# Point mutations in a minibinder against a DUF1844 domain-containing protein

The target was a DUF1844 domain-containing protein. Its binding site was a mostly helical surface, bordered by loops, with a mix of hydrophobic, polar and charged side chains.

Target sequence: MSDTSPAASPASHDAPQTPGFDAMTRDIADVPAVEVITTVAVHLMSAAAVNLGLAEEGEAHKDLDEARKLIQALAGLMDASATEISSFHAAPLRDGLKSLQLAFREASLVPDEPGQGPGEKYTGPVFG

Starting minibinder, 63 residues: NPEGTPAGRERKALRRIKAIIARILLQFIADVIRTAEETGEDDIAKILRAINEKLSLAEYFLN

Predicted starting complex, target first:
């Protein structure tokens, strides 16, 4: 069995000659799926942290209904995609999801029952 | 002890999340370099553009 080099292809996918270095736009057709998935996950993490009121001092913005939606979306994304990306890329996403779930519980006046918090239908109850 | 207060716990949680995001963004840069090595890419400007895209993401999320 041989495990030769990955199937990385040349960068050109129907792309014209790119402009100068300072024009940093990349054709989405050339973006690997793992990068697209992980970038979306980072957007969800950052937005959830903001809505948990975890922004820098004096800029707190707390909206737990919004945070719940974002954490739920992140958990669903991970549930659908974790086996499609390497464990190397998936591990920090799982760490971030757990951190957000615990922070959501800390921020809640009346914590959800175990298994009922955001994302827990995908991850199971979060302990911590 | 200020770290045990609700505000202290919130600051610790934010630091942890930012550290995780930074780790992800460093993985993106490592992936660019690994791909260039594996494909024999020798166009330095192309490699730098790919790295710069990841740095722009880092600036956006870690601001």
């Amino acid at each position: 069995m041989s495990d030769t080099s990955p199937a990385a292809s040349p960068a050109s996918h129907d792309a014209p000659q790119t402009p100068g270095f300072d024009a940093m736009t990349r054709d989405i057709a050339d973006v690997p799926a793992v990068e697209v998935i992980t970038t979306v996950a980072v957007h969800l993490m950052s937005a959830a942290a903001v809505n948990l009121g975890l922004a820098e001092e004096g800029e707190a913005h707390k909206d737990l209904d919004e945070a719940r939606k974002l954490i739920q979306a992140l958990a669903g994304l991970m549930d659908a995609s974790a086996t499609e990306i390497s464990s190397f890329h998936a591990a920090p996403l799982r760490d971030g999801l757990k951190s957000l779930q615990l922070a959501f519980r800390e921020a809640s006046l009346v914590p959800d029952e175990p298994g009922q918090g955001p994302g827990e239908k995908y991850t199971g109850p979060v302990f911590g | 002890n200020p770290e045990g207060t609700p505000a202290g716990r919130e600051r610790k949680a934010l630091r942890r999340i930012k550290a995780i995001i930074a780790r992800i963004l460093l993985q993106f840069i490592a992936d660019v370099i690994r791909t260039a090595e594996e494909t024999g890419e020798d166009d330095i400007a192309k490699i730098l553009r790919a790295i710069n895209e990841k740095l722009s993401l880092a600036e956006y999320f870690l601001n």

Nothing was measured in a lab: every structure and every effect below came from a computational prediction.

The binder laid its first helix along the site, while its second helix reached target residues including Arg26 and His43. Each mutant was made from, and compared with, the best design so far, called the parent.

## 1. Phe61→His

Against the target, Phe61→His made for a worse predicted binder. Phe61, near the end of binder helix 2, had rested against target Val42, His43 and Ser46. The histidine mutant could not be placed reliably, so its contacts were unknown. A smaller, more polar ring probably suited the surface around Val42 less well.

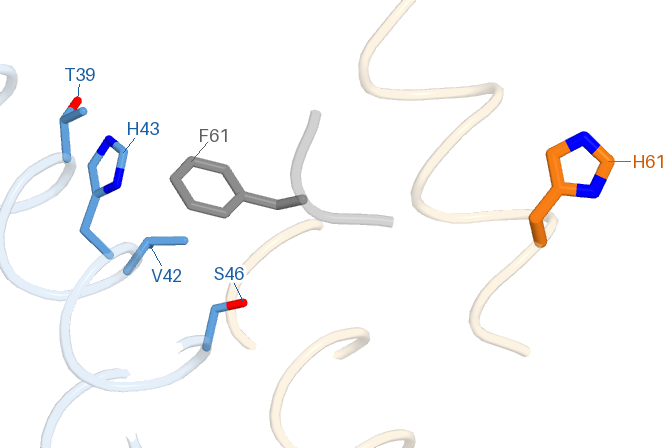
Phe61→His laid onto the parent's pose, with the old side chain in gray, the new one in orange, and target Thr39, Val42, His43 and Ser46 in blue. Each close-up shows one of several predicted models, with close polar atoms joined by dashes; the text counts only contacts that most of the models share.

## 2. Glu53→Asp

With Glu53→Asp in place, the binder was predicted to hold the target about as before. Glu53 in helix 2 had lain against target Arg26 and formed a salt bridge with it, whereas the shorter aspartate only grazed target Phe21. Elsewhere, binder Ile24 picked up target Met45, and binder Phe61 lost target Ser46. The salt bridge seemed dispensable here, but with no gain the parent was kept.

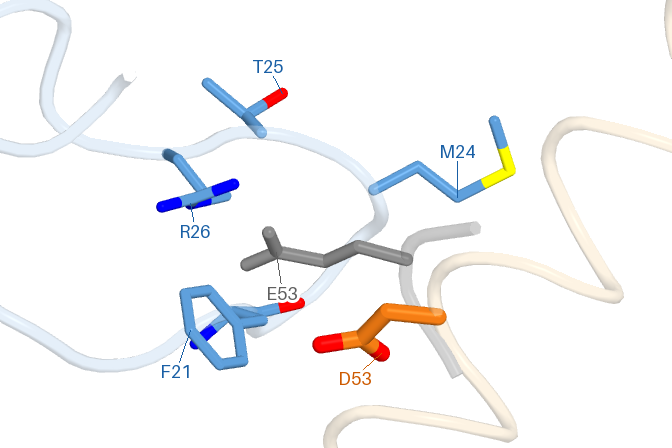
Glu53→Asp with target Phe21, Met24, Thr25 and Arg26.

## 3. Arg16→Trp

Carrying Arg16→Trp, the binder was impaired in predicted binding relative to the parent. Arg16 in helix 1 had hydrogen-bonded to target Ser99. No dependable arrangement emerged with tryptophan, whose rigid, bulky ring may have been a poor substitute for a flexible chain with a polar tip.

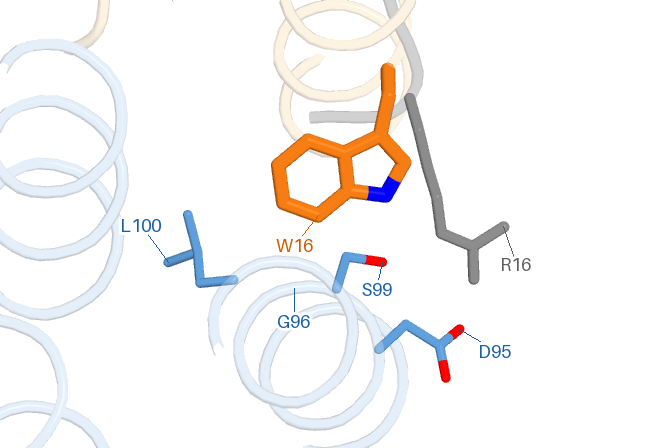
Arg16→Trp with target Asp95, Gly96, Ser99 and Leu100.

## 4. Gln27→Asp

When it came to Gln27→Asp, modelled binding got worse. Gln27 in helix 1 had leaned on target Phe88 and hydrogen-bonded to its backbone. The mutant's placement was uncertain, but aspartate is shorter and lacks the amide's hydrogen-bond donor, so it would plausibly have struggled to make that bond.

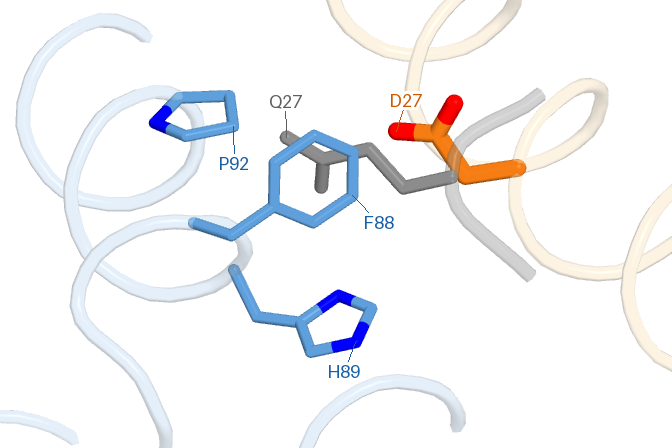
Gln27→Asp with target Phe88, His89 and Pro92.

## 5. Asp31→Ser

With Asp31→Ser, binding was expected to decrease relative to the parent. Asp31, a turn further along helix 1, had touched target His89 and shared a hydrogen bond with it. The serine version gave no trustworthy complex. Serine can form hydrogen bonds too, but its short, neutral side chain may have been a weaker partner for the histidine.

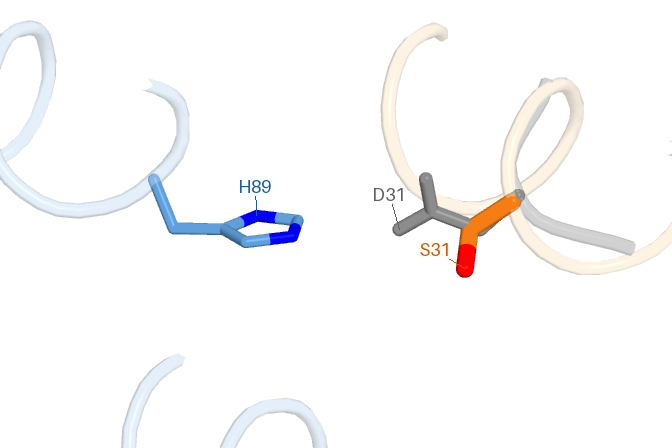
Asp31→Ser with target His89.

## 6. Ile21→Gln

The Ile21→Gln mutant was compared with the parent, and its predicted binding was judged worse. Ile21, in the middle of helix 1, had made a hydrophobic contact with target Val42. Where glutamine would sit was unresolved. A likely cost was burying a polar amide against a side chain that offers no hydrogen bonds.

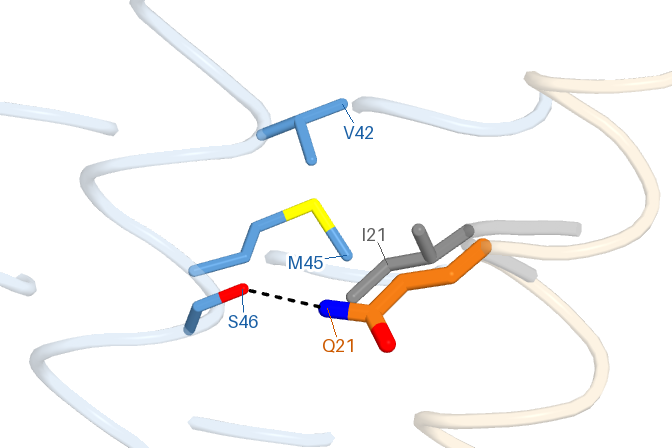
Ile21→Gln with target Val42, Met45 and Ser46.

## 7. Phe61→Gly

Phe61→Gly made for a worse binder in the prediction. Glycine removed the ring that had covered target Val42, His43 and Ser46, and the binder found no clear position. Both the missing packing and glycine's tendency to loosen helices could have contributed.

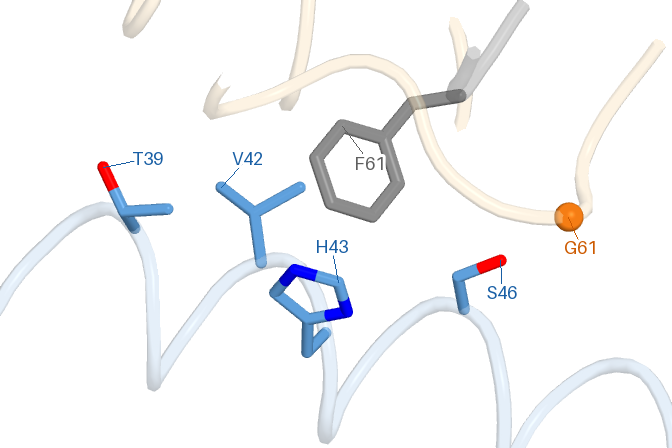
Phe61→Gly laid onto the parent's pose, with target Thr39, Val42, His43 and Ser46.

## 8. Ile24→Trp

Once Ile24→Trp was introduced, the binder was predicted to hold the target far more loosely. Ile24 in helix 1 had nestled among target Val42, Pro92 and Leu93. The mutant yielded no credible docked structure. Since tryptophan is also hydrophobic, the likelier problem was size, with too little room in this recess for an indole.

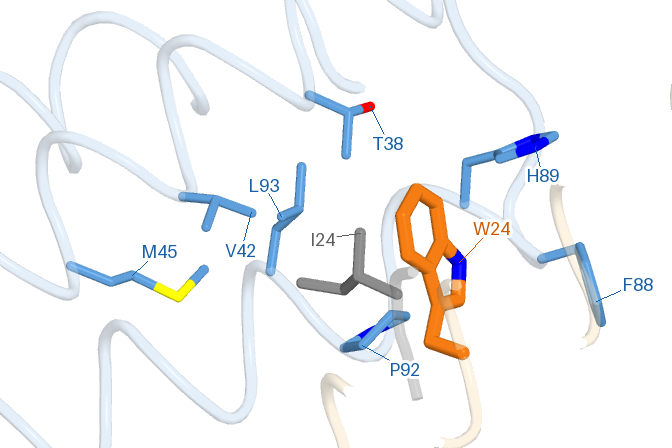
Ile24→Trp laid onto the parent's pose, with target residues including Val42, Met45, Pro92 and Leu93.

## 9. Glu10→Arg

Carrying Glu10→Arg, the binder was improved in predicted binding, and this mutant became the parent. Glu10, early in helix 1, had contacted target Leu54 and formed a salt bridge with target Lys62. Arginine kept the Leu54 contact and gave up the bridge. Binder Ile21 and Ile24 both gained packing against target Met45, while binder Lys18 lost its salt bridge to target Glu56.

A positive charge may have suited the acidic stretch around target Glu59, though the added Met45 packing could also have mattered.

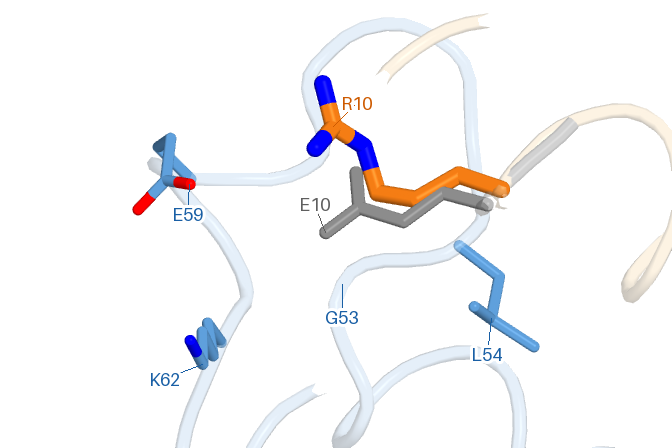
Glu10→Arg with target Gly53, Leu54, Glu59 and Lys62.

## 10. Phe61→His

As for Phe61→His on the Arg10 parent, computed binding got far worse. Phenylalanine had still been covering target Val42, His43 and Ser46, and histidine again left the complex poorly defined. The arginine at the other end of the interface apparently did not make up for a more polar ring here.

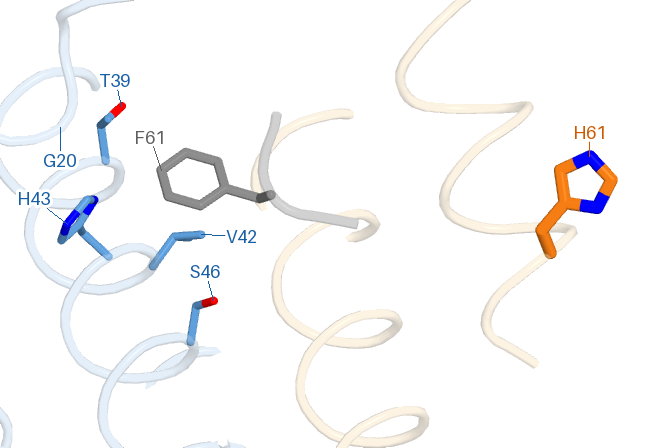
Phe61→His laid onto the parent's pose, with target Gly20, Thr39, Val42, His43 and Ser46.

## 11. Gln27→Trp

With Gln27→Trp, binding was expected to fall below the parent's. Glutamine had touched target Phe88 and Pro92 and hydrogen-bonded to the Phe88 backbone. Tryptophan lay against Phe88 and His89 without that bond, and binder Asp31 lost its own bond to His89. Contact with target Met45 shifted from binder Ile21 and Ile24 to Ile20. Taken with the aspartate result, this suggested that glutamine's reach and hydrogen bonding mattered more than bulk.

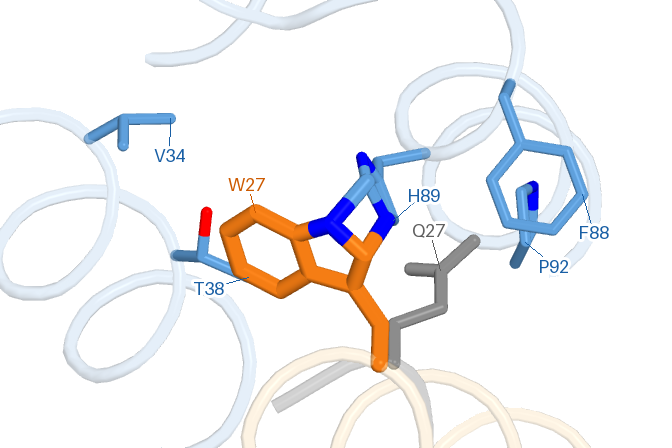
Gln27→Trp with target Val34, Thr38, Phe88, His89 and Pro92.

## 12. Phe61→Thr

Phe61→Thr was weighed against the parent, and its modelled binding came out worse. Threonine still reached target Ser46 but no longer Val42 or His43, and binder Ile21 lost target Met45. As with histidine and glycine, the replacement seemed unable to supply the broad nonpolar face of phenylalanine.

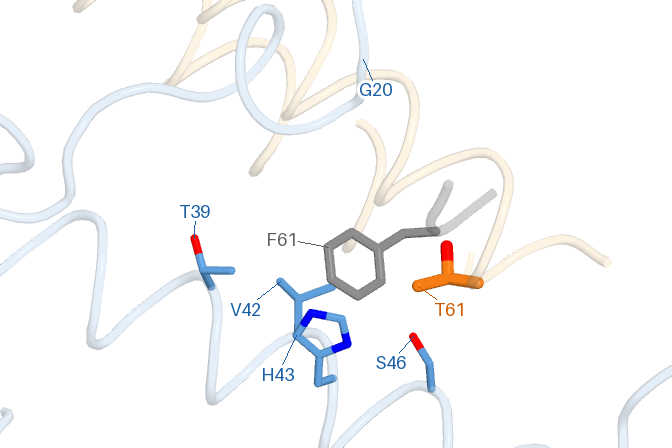
Phe61→Thr with target Gly20, Thr39, Val42, His43 and Ser46.

## 13. Ile24→Val

Against the target, Ile24→Val made for an essentially unchanged binder in the prediction, so the parent stayed. Valine kept target Val42 and Pro92, let go of Met45 and Leu93, and added Thr38. Binder Ile21 also lost Met45. The recess appeared to accept a slightly smaller branched side chain much more readily than it had tryptophan.

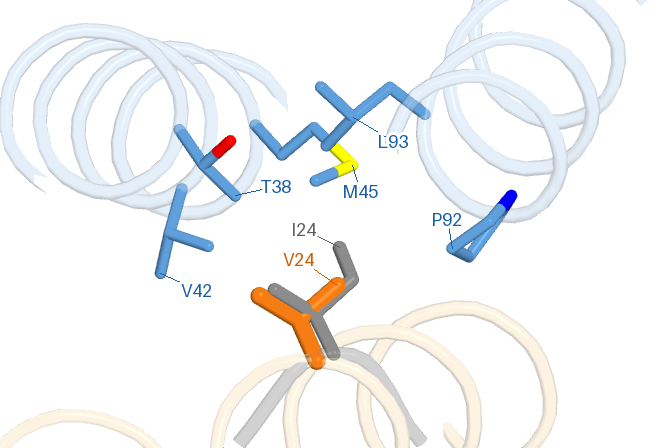
Ile24→Val with target Thr38, Val42, Met45, Pro92 and Leu93.

## 14. Tyr60→Leu

Once Tyr60→Leu was made, the binder was predicted to bind more loosely. Tyr60 in helix 2 had only brushed target His43, and leucine made no consistent contact, so the local change did not explain the result. Elsewhere, binder Ile21 and Ile24 lost target Met45, and binder Phe28 lost target Glu35. The tyrosine may have helped indirectly, by positioning the helices.

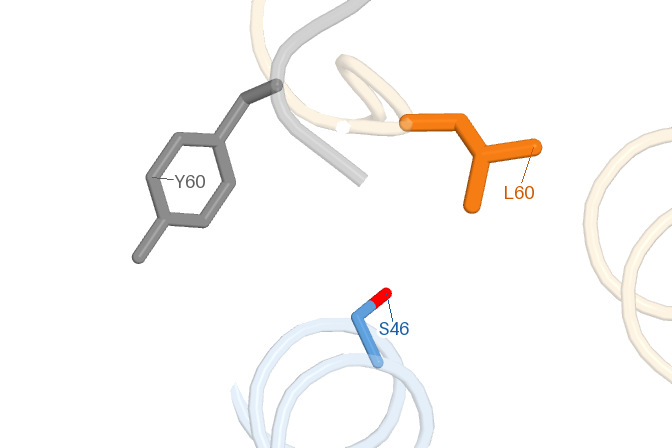
Tyr60→Leu with the parent laid onto the mutant's pose, showing target Ser46.

## 15. Ile17→Thr

Carrying Ile17→Thr, the binder was severely impaired in predicted binding. Ile17 in helix 1 had sat against target Ala49 and Leu100, both nonpolar. The mutant could not be positioned with any certainty. Threonine keeps the branched shape but is smaller and bears a hydroxyl, which probably fitted this greasy patch poorly.

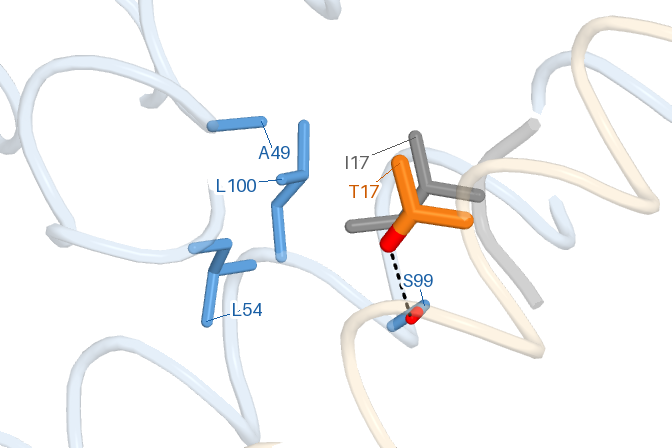
Ile17→Thr with target Ala49, Leu54, Ser99 and Leu100.

## 16. Ile21→Glu

When it came to Ile21→Glu, modelled binding got far worse. In this parent, Ile21 had contacted target Val42 and Met45, while glutamate produced no reliable binding mode. Burying a charge against such side chains is costly, and together with the glutamine result this pointed to a need for a hydrophobic residue.

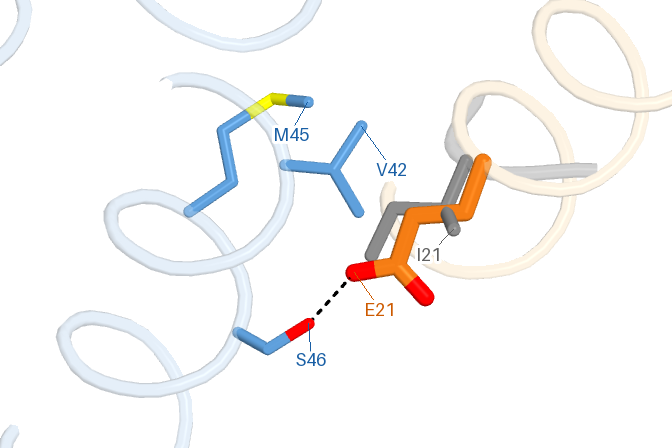
Ile21→Glu with target Val42, Met45 and Ser46.

## 17. Thr35→Arg

With Thr35→Arg, binding was expected to increase relative to the parent. Binder Thr35, late in helix 1, had made no lasting contact with the target. Arginine reached target Pro32 and formed a salt bridge with target Glu35, so its length and charge plausibly extended the interface at its edge. The new parent carried Glu10→Arg + Thr35→Arg.

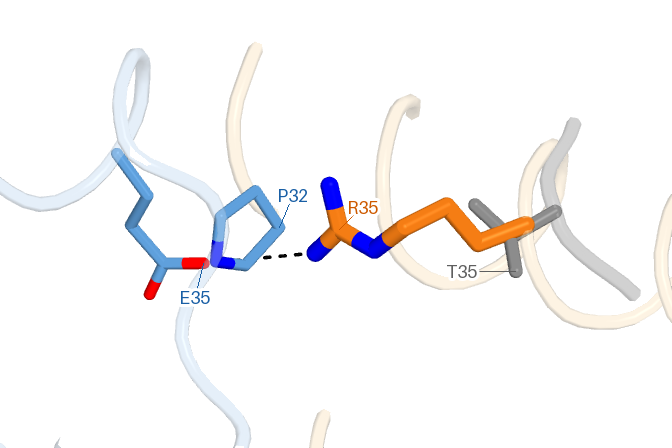
Binder Thr35→Arg with target Pro32 and Glu35.

## 18. Phe28→Gln

The Phe28→Gln mutant was set against the parent, and its predicted binding was judged far better. Phe28 in helix 1 had rested on target Glu35 and Thr38. Glutamine stayed against Glu35 and added hydrogen bonds to that residue's backbone and to target Thr38 and Thr39. New packing also appeared between binder Ile20, Ile21 and Ala50 and target Met45, Ser46 and Arg26, respectively.

The amide probably satisfied polar groups that the phenyl ring could only cover. This mutation was carried forward with both arginines.

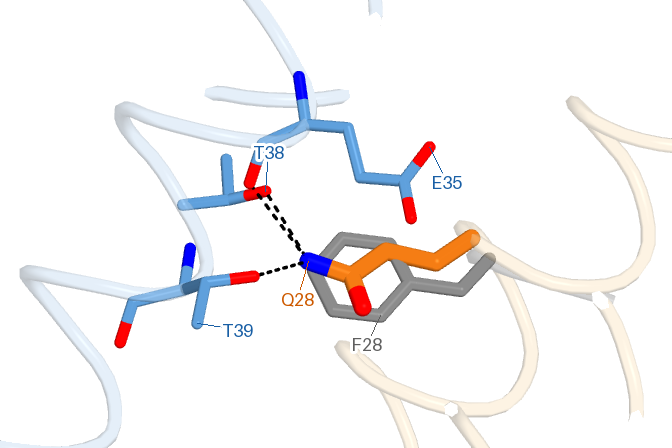
Phe28→Gln with target Glu35, Thr38 and Thr39.

## 19. Phe61→His

On the parent that now included Gln28, Phe61→His made for a far worse predicted binder and was not kept. Phenylalanine had contacted target Val42, His43 and Ser46, but histidine held no stable contact. Binder Ile20 lost target Met45, Ile21 lost target Ser46, and Gln28 lost its bond to the target Glu35 backbone. Binder Arg35 also came close to the like-charged target Arg26. These scattered changes suggested that Phe61 helped seat the whole binder.

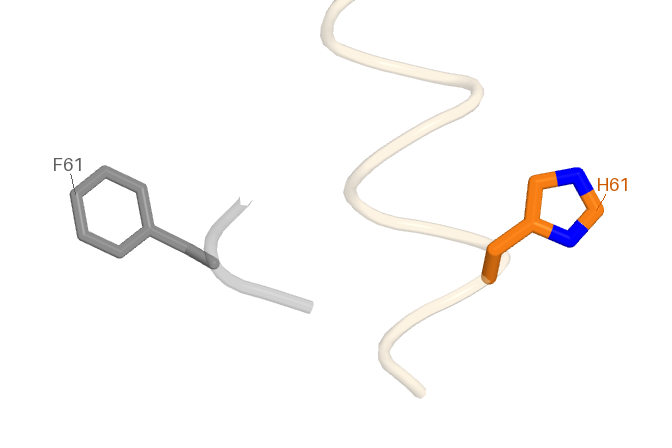
Phe61→His with the parent laid onto the mutant's pose, and no target residue near enough to be drawn.

## The best design and what the target wants

The best design carried Glu10→Arg + Phe28→Gln + Thr35→Arg. Its predicted binding was far better than the starting design's, and its interface was modelled with confidence. In that complex, binder Arg10 formed a salt bridge with target Glu59, while binder Arg35 still touched target Pro32 but no longer showed its bridge to target Glu35.

Final sequence: NPEGTPAGRRRKALRRIKAIIARILLQQIADVIRRAEETGEDDIAKILRAINEKLSLAEYFLN

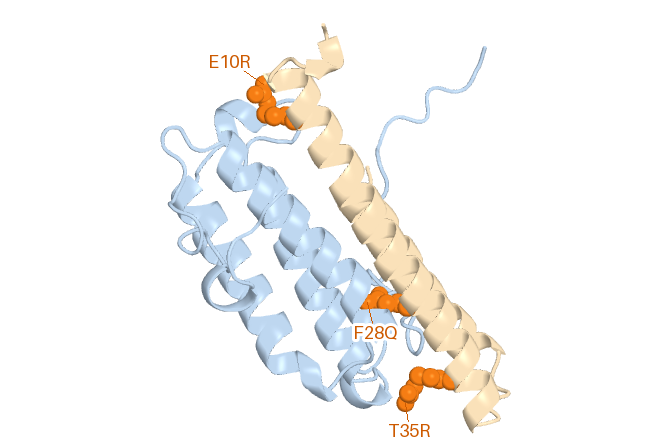
The whole final complex, with the target in pale blue, the binder in pale orange, and side chains that differ from the start as orange spheres.

The predictions favored a hydrophobic center, with binder Ile17 against target Ala49 and Leu100, Ile21 against Val42 and Met45, and isoleucine or valine at position 24 between Val42 and Pro92. On helix 2, Phe61 over target Val42, His43 and Ser46 outranked every replacement tried, and Tyr60 was preferred to leucine despite little direct contact.

Around that center, they favored polar side chains able to reach a partner: binder Arg16 to target Ser99, Gln27 to the Phe88 backbone, Asp31 to His89, and especially Gln28 to Glu35, Thr38 and Thr39. Arginine was preferred at binder positions 10 and 35, near acidic target residues at either end of the site, while position 53 accepted glutamate or aspartate.

The changes to avoid, according to the predictions, were polar or charged residues at binder positions 17 and 21, a smaller or more polar residue at 61, tryptophan at 16, 24 or 27, and shorter side chains at 27 and 31.